# Substitutions in a nanobody against a HicB-like antitoxin

A phenylalanine projects from a strand of the target, with a glutamate on another strand and a helix nearby. This site belongs to a HicB-like antitoxin domain-containing protein from Pseudomonadota, and the binder is a 116-residue nanobody. Every structure here, and every gain, loss or lack of change in binding, is computed rather than measured.

Target sequence: MRYPIAIEIGTGETAYGIVVPDLPGCFSAGDTLDEAVVGAGEAVTGWIEAMPGAGGVVPAASAMAAIQGEPAYAGWLFDVVVVEPTDYSGIG

Starting nanobody: EVQLVESGGGLVQAGGSLRLFCAASGFTLSSYTMAWLRQAPGKRREWVALIFTKGATEYADSVKDRFTISRDNAKNTVSLQMNSLKPEDTAIYFCARVSGNNFGLWGQGTQVTVSS

Here is the predicted structure of the unmutated complex.
């Protein structure tokens, strides 16, 4: 599954922030981009896992252009988070 | 040495307003994504509002257009303006620093009680 994300760029003094616009309440932050992106994937996984138990429907991903057009995210970076129903977590 | 302290809670009638404050010590609050959460009696803690380091905000649907999160960098505080309060808003409100997909630092919370 792929969801567009909006990324507020951090610095050595400020943290990175990530929101997943298609999934209300799904967000992450980190001192580095890698930490924030890993957290975003975990946040998406957790958000989706809660939906079947509640009888809800997993929202479809928006087109990236729609997310990039949101005034709230002006000047942010944009990327995609890919999550799988079953993680392969190592080499072994 | 690093802590968050919430204040401003109290008893208010439905339709009323309150402003909560969260003071940070031991770190620069504006360097982190900050959030308000709440926990009502017998319920799980739920996210209420979030402010990113450059001022962008997100809100839970249940409080959107009624609550406003803001930050005062000079005072090293985050605040939550709560308008049009409902009995369902009764909860302990917590300020938190976001870390990954979770909350790594919490305050002790401040009680908000909305009477009908």
């Amino acid at each position: 599954m792929r969801y567009p994300i909006a990324i507020e760029i951090g610095t050595g003094e400020t943290a990175y922030g990530i929101v997943v616009p298609d999934l209300p309440g799904c967000f992450s932050a980190g001192d580095t981009l890698d930490e924030a992106v890993v957290g975003a994937g975990e946040a998406v996984t957790g958000w989706i896992e809660a939906m079947p138990g509640a009888g809800g429907v997993v929202p479809a991903a928006s087109a990236m252009a729609a997310i990039q057009g949101e005034p709230a995210y002006a000047g942010w970076l944009f990327d995609v988070v890919v999550v799988e129903p079953t993680d392969y977590s190592g080499i072994g | 040495e690093v802590q968050l302290v919430e204040s401003g809670g109290g008893l208010v009638q439905a339709g009323g307003s309150l402003r909560l404050f969260c003071a940070a010590s031991g770190f620069t609050l504006s360097s982190y994504t900050m959030a308000w959460l709440r926990q009502a009696p017998g319920k799980r803690r739920e996210w209420v509002a979030l402010i990113f380091t450059k001022g962008a905000t997100e809100y839970a649907d249940s409080v959107k257009d009624r609550f406003t999160i803001s930050r005062d960098n000079a005072k090293n505080t985050v605040s939550l303006q709560m308008n049009s309060l409902k009995p369902e808003d009764t909860a302990i409100y917590f300020c938190a620093r976001v870390s990954g997909n979770n909350f790594g630092l919490w305050g002790q919370g401040t009680q908000v009680t909305v009477s009908s």

Numbering runs sequentially along each chain, without an antibody scheme. Initially, the nanobody's CDR1 meets the target loop around Glu13, CDR2 reaches target Glu8, and CDR3 touches the helix bearing target Glu42. Framework, CDR2 and CDR3 residues surround target Phe27.

All substitutions are in the nanobody. Each variant is built on and compared with the template, the best design so far.

## Lys54 to Phe

Replacing Lys54 in CDR2 with Phe is predicted to destabilize the complex greatly. The lysine lies against target Glu8 and hydrogen-bonds to both that residue and the backbone of target Ile9. The variant cannot be placed reliably, but an aromatic ring plausibly suits this acidic spot less well than a flexible, positively charged side chain.

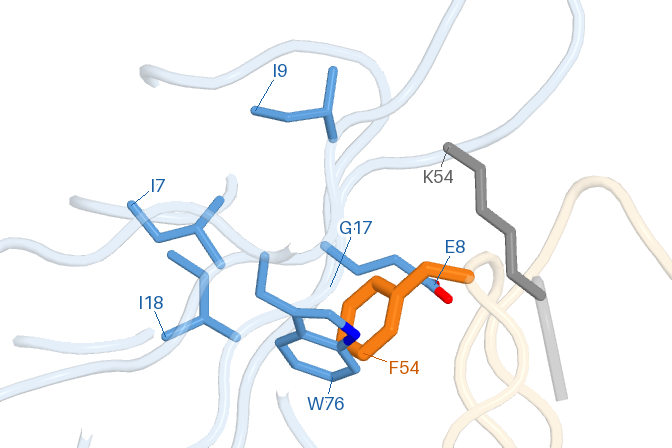
Lys54 to Phe, overlaid on the earlier pose near target Glu8 and Ile9, with the old side chain gray, the new one orange and target residues blue. Only one of the repeated predictions is pictured each time, with dashes for its possible hydrogen bonds; the text follows the consensus of the predictions, so the two can differ.

## Leu50 to Ser and Thr53 to Val

With Leu50 to Ser and Thr53 to Val, both in CDR2, predicted binding is reduced. Leu50 rests on target Phe27, while Thr53 hydrogen-bonds to target Glu8 through its side chain and backbone. Valine lacks the hydroxyl, and serine brings polarity beside an aromatic ring. Either could be costly, and the variant's pose is uncertain.

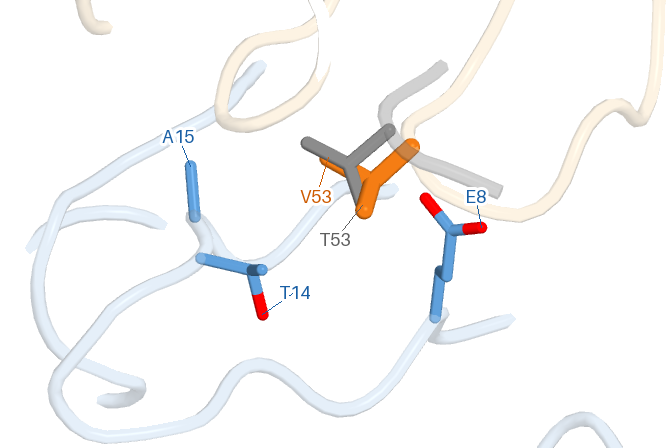
Thr53 to Val, with target Glu8, Thr14 and Ala15.

## Ser31 to Gly and Leu50 to Val

Combining Ser31 to Gly in CDR1 with Leu50 to Val leaves predicted binding essentially unchanged, so the template stays. Glycine gives up the hydrogen bond to the backbone of target Glu13 but keeps the backbone pairing with target Ala15. Valine still touches target Phe27, while nanobody Gly100 loses its bond to target Ser28. The substitutions may each be harmless, or they may offset one another.

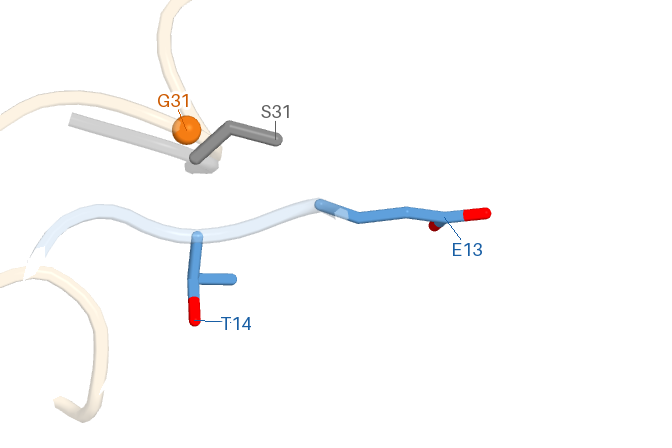
Ser31 to Gly, with target Glu13 and Thr14.

## Ser31 to His and Thr53 to Tyr

The variant carrying Ser31 to His and Thr53 to Tyr comes out behind in the prediction. Both original residues are small and hydrogen-bond to the target, Ser31 at Glu13 and Ala15, and Thr53 at Glu8. Rings may crowd this region, although no dependable pose emerges and neither substitution can be singled out.

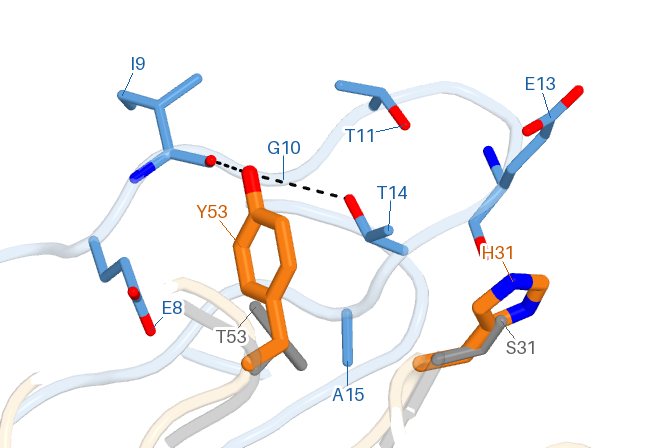
Ser31 to His and Thr53 to Tyr, with target Glu8, Glu13, Thr14 and Ala15.

## Leu50 to Ala

When Leu50 alone becomes Ala, predicted affinity is much higher. Alanine still contacts target Phe27, and its neighbors gain partners: nanobody Phe52 now reaches target Glu8 and Phe27, and framework Trp47 reaches target Pro24. The likely explanation is that a small, nonpolar side chain lets the surrounding aromatic rings settle closer. This variant becomes the template.

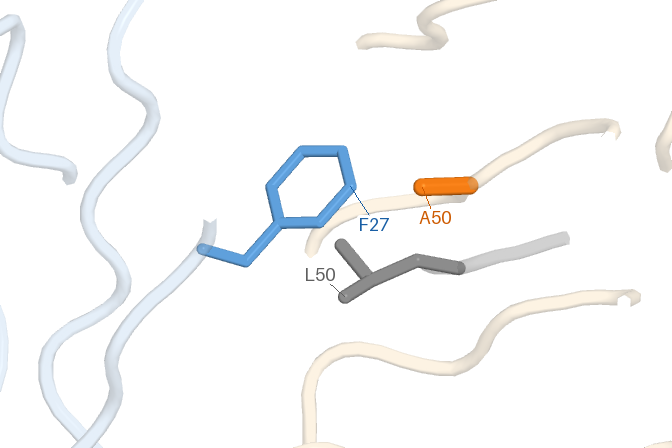
Leu50 to Ala, beside target Phe27.

## Tyr32 to Trp and Phe52 to Lys

Tyr32 to Trp in CDR1, together with Phe52 to Lys in CDR2, is predicted to destabilize the complex severely. Tyr32 only grazes target Ala15, whereas Phe52 covers target Glu8, Gly17, Ile18, Val19, Phe27 and Trp76. A charge on this largely nonpolar patch is a plausible cause, but the pose is unresolved and the bulkier tryptophan may contribute.

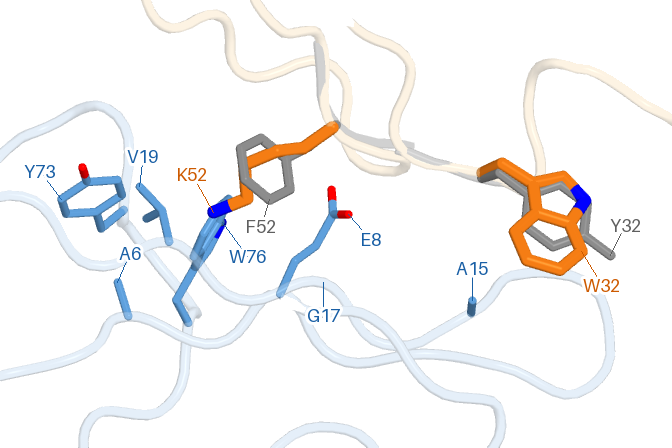
Phe52 to Lys and Tyr32 to Trp, overlaid on the earlier pose near target Ala15, Val19 and Trp76.

## Glu58 to Thr

Changing Glu58 in CDR2 to Thr puts the design far behind in the prediction. Glutamate lies against target Val19 and Phe27 and hydrogen-bonds to target Tyr73; threonine merely brushes Val19. Nanobody Trp47 and Phe52 also lose the contacts gained with Ala50, although nanobody Asp61 picks up target Pro24. Threonine probably offers too little surface to cover this patch.

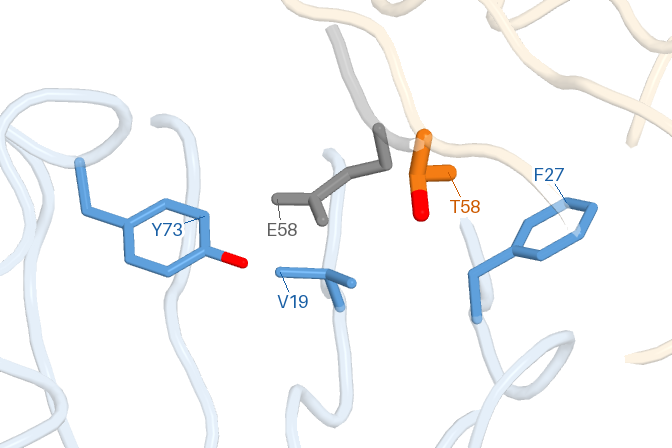
Glu58 to Thr, with target Val19, Phe27 and Tyr73.

## Asn102 to His

With His in place of Asn102 in CDR3, predicted binding is sharply reduced. The asparagine has only a marginal contact with target Phe27, and the variant yields no trustworthy pose. The contacts do not explain so large an effect.

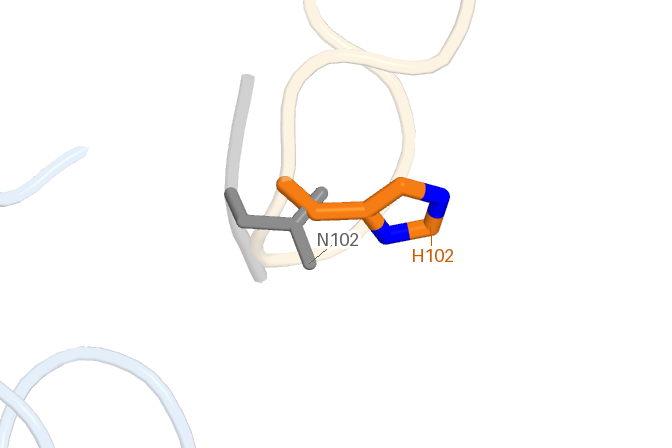
Asn102 to His, with no target residue near enough to be drawn.

## Phe103 to Val

Substituting Val for Phe103 in CDR3 leaves predicted affinity about the same, and the template is retained. The phenylalanine rests on target Phe27, whereas valine has no consistent partner. Nanobody Trp47 and Phe52 lose some packing, but nanobody Thr33, Ala35 and Glu58 gain contacts with target Ala29, Phe27 and Gly25, respectively. This rearrangement may compensate for the missing ring.

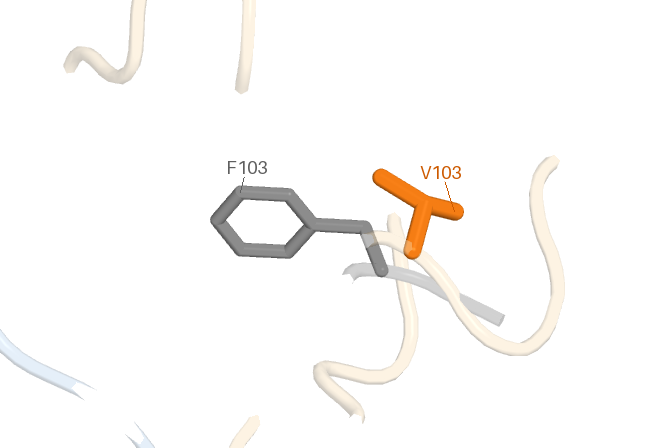
Phe103 to Val, with the old binder overlaid on the new pose and no target residue within drawing range.

## Ser31 to Leu

For Ser31 to Leu, predicted affinity is far lower. Leucine cannot supply serine's side-chain hydrogen bond to the backbone of target Glu13, but neither could glycine, which was tolerated in a paired variant. Bulk against the target loop is therefore the likelier problem, though the pose is too uncertain to show it.

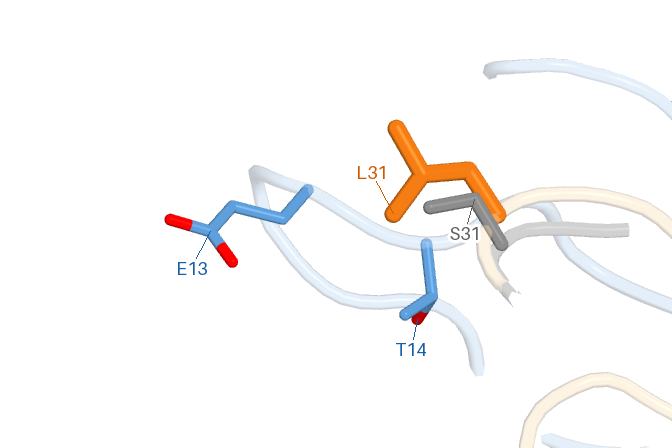
Ser31 to Leu, with target Glu13 and Thr14.

## Phe52 to Gln

Phe52 to Gln comes out far behind in the prediction. It removes the ring that spans target Val19, Phe27 and Trp76, this time with no accompanying substitution. Although the new contacts cannot be assigned, a flexible amide is probably a poor replacement for that broad, nonpolar face.

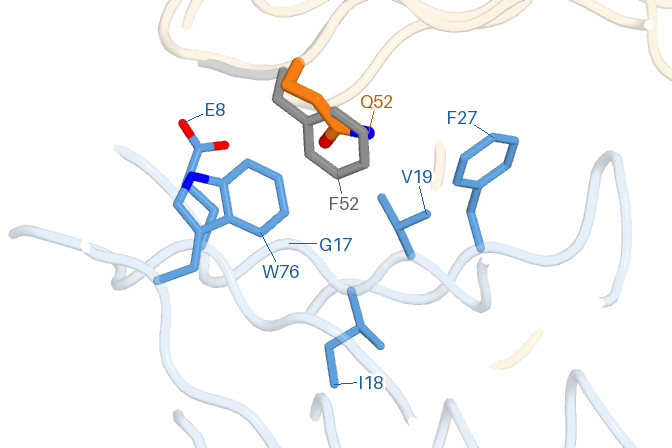
Phe52 to Gln, with target Glu8, Val19, Phe27 and Trp76.

## Ala50 to Tyr and Lys54 to Tyr

Introducing Tyr at both Ala50 and Lys54 is predicted to destabilize the complex strongly. One substitution adds bulk beside target Phe27, where a smaller residue helped. The other removes the lysine at target Glu8 and Ile9, where phenylalanine also fared poorly. Both are plausible liabilities, but they are not separated here and the binding geometry remains in doubt.

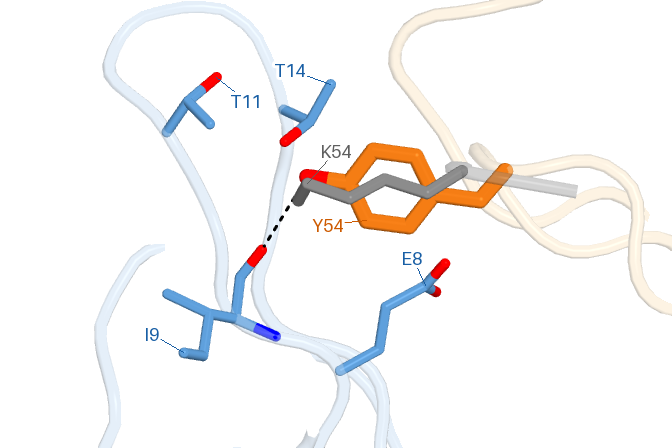
Lys54 to Tyr, with target Glu8, Ile9, Thr11 and Thr14.

## Phe52 to Asn

When Phe52 becomes Asn, predicted binding is greatly reduced. Again there is no reliable pose, and the short amide seems unlikely to cover target Val19, Phe27 and Trp76 as the ring does. The results with Lys, Gln and Asn together suggest that this position needs a large hydrophobic surface.

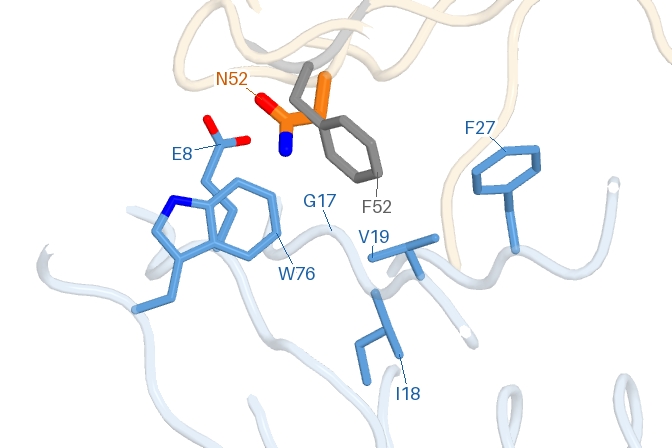
Phe52 to Asn, overlaid on the earlier pose near target Val19, Phe27 and Trp76.

## Tyr32 to Met and Gly55 to Arg

Pairing Tyr32 to Met with Gly55 to Arg in CDR2 gives lower predicted affinity. Methionine loses tyrosine's faint contact with target Ala15. Arginine, like glycine, only skims target Glu8, forming no salt bridge. Nanobody Ser31 also loses its hydrogen bond to target Glu13, so either substitution may act indirectly through loop shape.

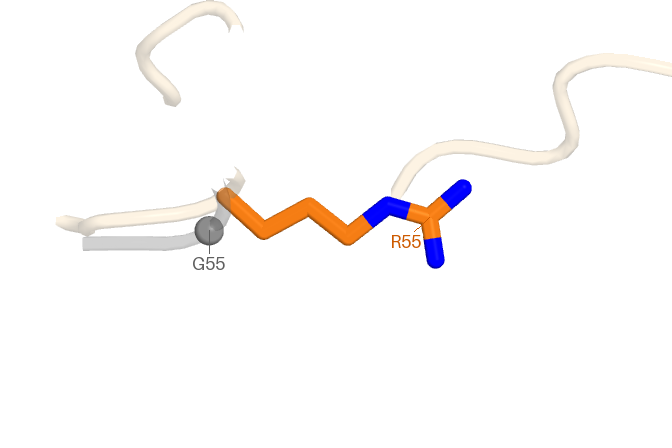
Gly55 to Arg, with no target residue close enough to appear.

## Gly100 to Arg

With Gly100 in CDR3 changed to Arg, predicted binding is greatly improved. Arginine keeps the backbone hydrogen bond to target Ser28 and extends to the target helix, lying against Gly39 and forming a salt bridge with Glu42. This charge pairing probably drives the gain.

The loop also adjusts. Nanobody Ser99 takes over the backbone pairing with target Ala29, Asn101 loses its hydrogen bond to target Glu42, and Asn102 gains one to target Gly25. The variant, carrying Ala50 and Arg100, becomes the template.

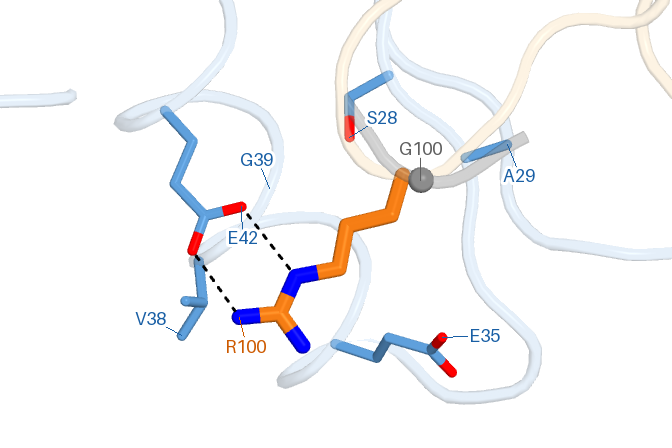
Gly100 to Arg, with target Ser28, Ala29, Gly39 and Glu42.

## Glu58 to Ile and Phe103 to Tyr

Glu58 to Ile with Phe103 to Tyr comes out ahead in the prediction. Isoleucine gives up the hydrogen bond to target Tyr73 but packs against it, along with target Val19 and Phe27. Compared with threonine, it offers more nonpolar surface.

Tyrosine stays on target Phe27 and adds a hydrogen bond to the backbone of target Gly25, while nanobody Asn102 moves from Gly25 to target Ala43. Nanobody Phe52 and Ala56 lose contact with target Ile18 and Trp76, respectively. Neither substitution can be credited alone, and both enter the template.

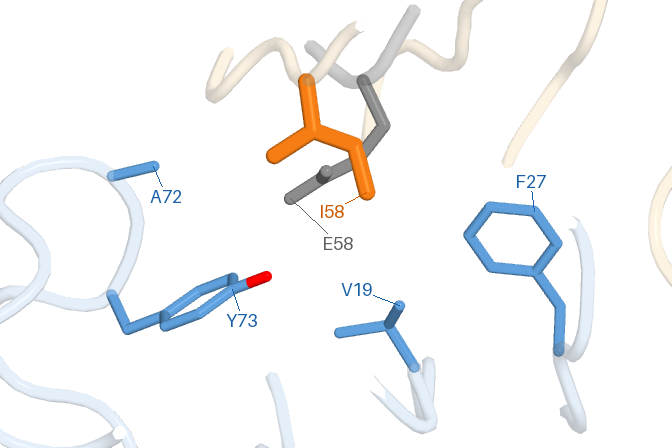
Glu58 to Ile, with target Val19, Phe27, Ala72 and Tyr73.

## Ser99 to Asn

Changing Ser99 in CDR3 to Asn lowers predicted affinity, and the template stays. The backbone pairing with target Ala29 survives, but nanobody Arg100 no longer packs against target Gly39, and Asn102 loses target Ala43. The larger side chain may shift CDR3 relative to the helix.

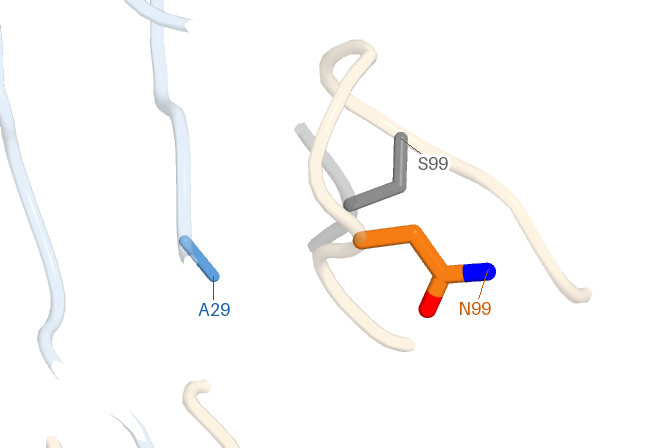
Ser99 to Asn, beside target Ala29.

## The resulting design and what the target prefers

The best design carries Leu50 to Ala, Glu58 to Ile, Gly100 to Arg and Phe103 to Tyr. Its predicted affinity is much higher than that of the starting nanobody, and its interface is modelled with confidence.

Final nanobody: EVQLVESGGGLVQAGGSLRLFCAASGFTLSSYTMAWLRQAPGKRREWVAAIFTKGATIYADSVKDRFTISRDNAKNTVSLQMNSLKPEDTAIYFCARVSRNNYGLWGQGTQVTVSS

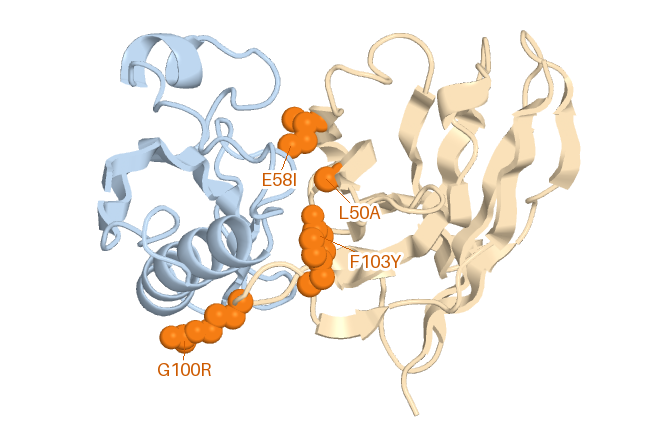
The final complex, with the target pale blue, the nanobody pale orange and side chains that differ from the start as orange spheres.

The predictions favor a close, nonpolar fit around target Phe27, Val19 and Trp76. On the nanobody, this means a small Ala50 between the rings of Trp47 and Phe52, and enough side chain at position 58 to reach target Tyr73, as Ile or Glu provides. Position 103 is more permissive, with Tyr offering both packing and a hydrogen bond.

Around that core, they favor polar partners: Thr53 and Lys54 at target Glu8, a small residue at position 31 beside the target Glu13 loop, and Arg100 paired with target Glu42, flanked in CDR3 by Ser99 and Asn102. They disfavor polar replacements for Phe52, aromatic rings at position 54, bulk at positions 31 and probably 50, and Thr58, Asn99 or His102.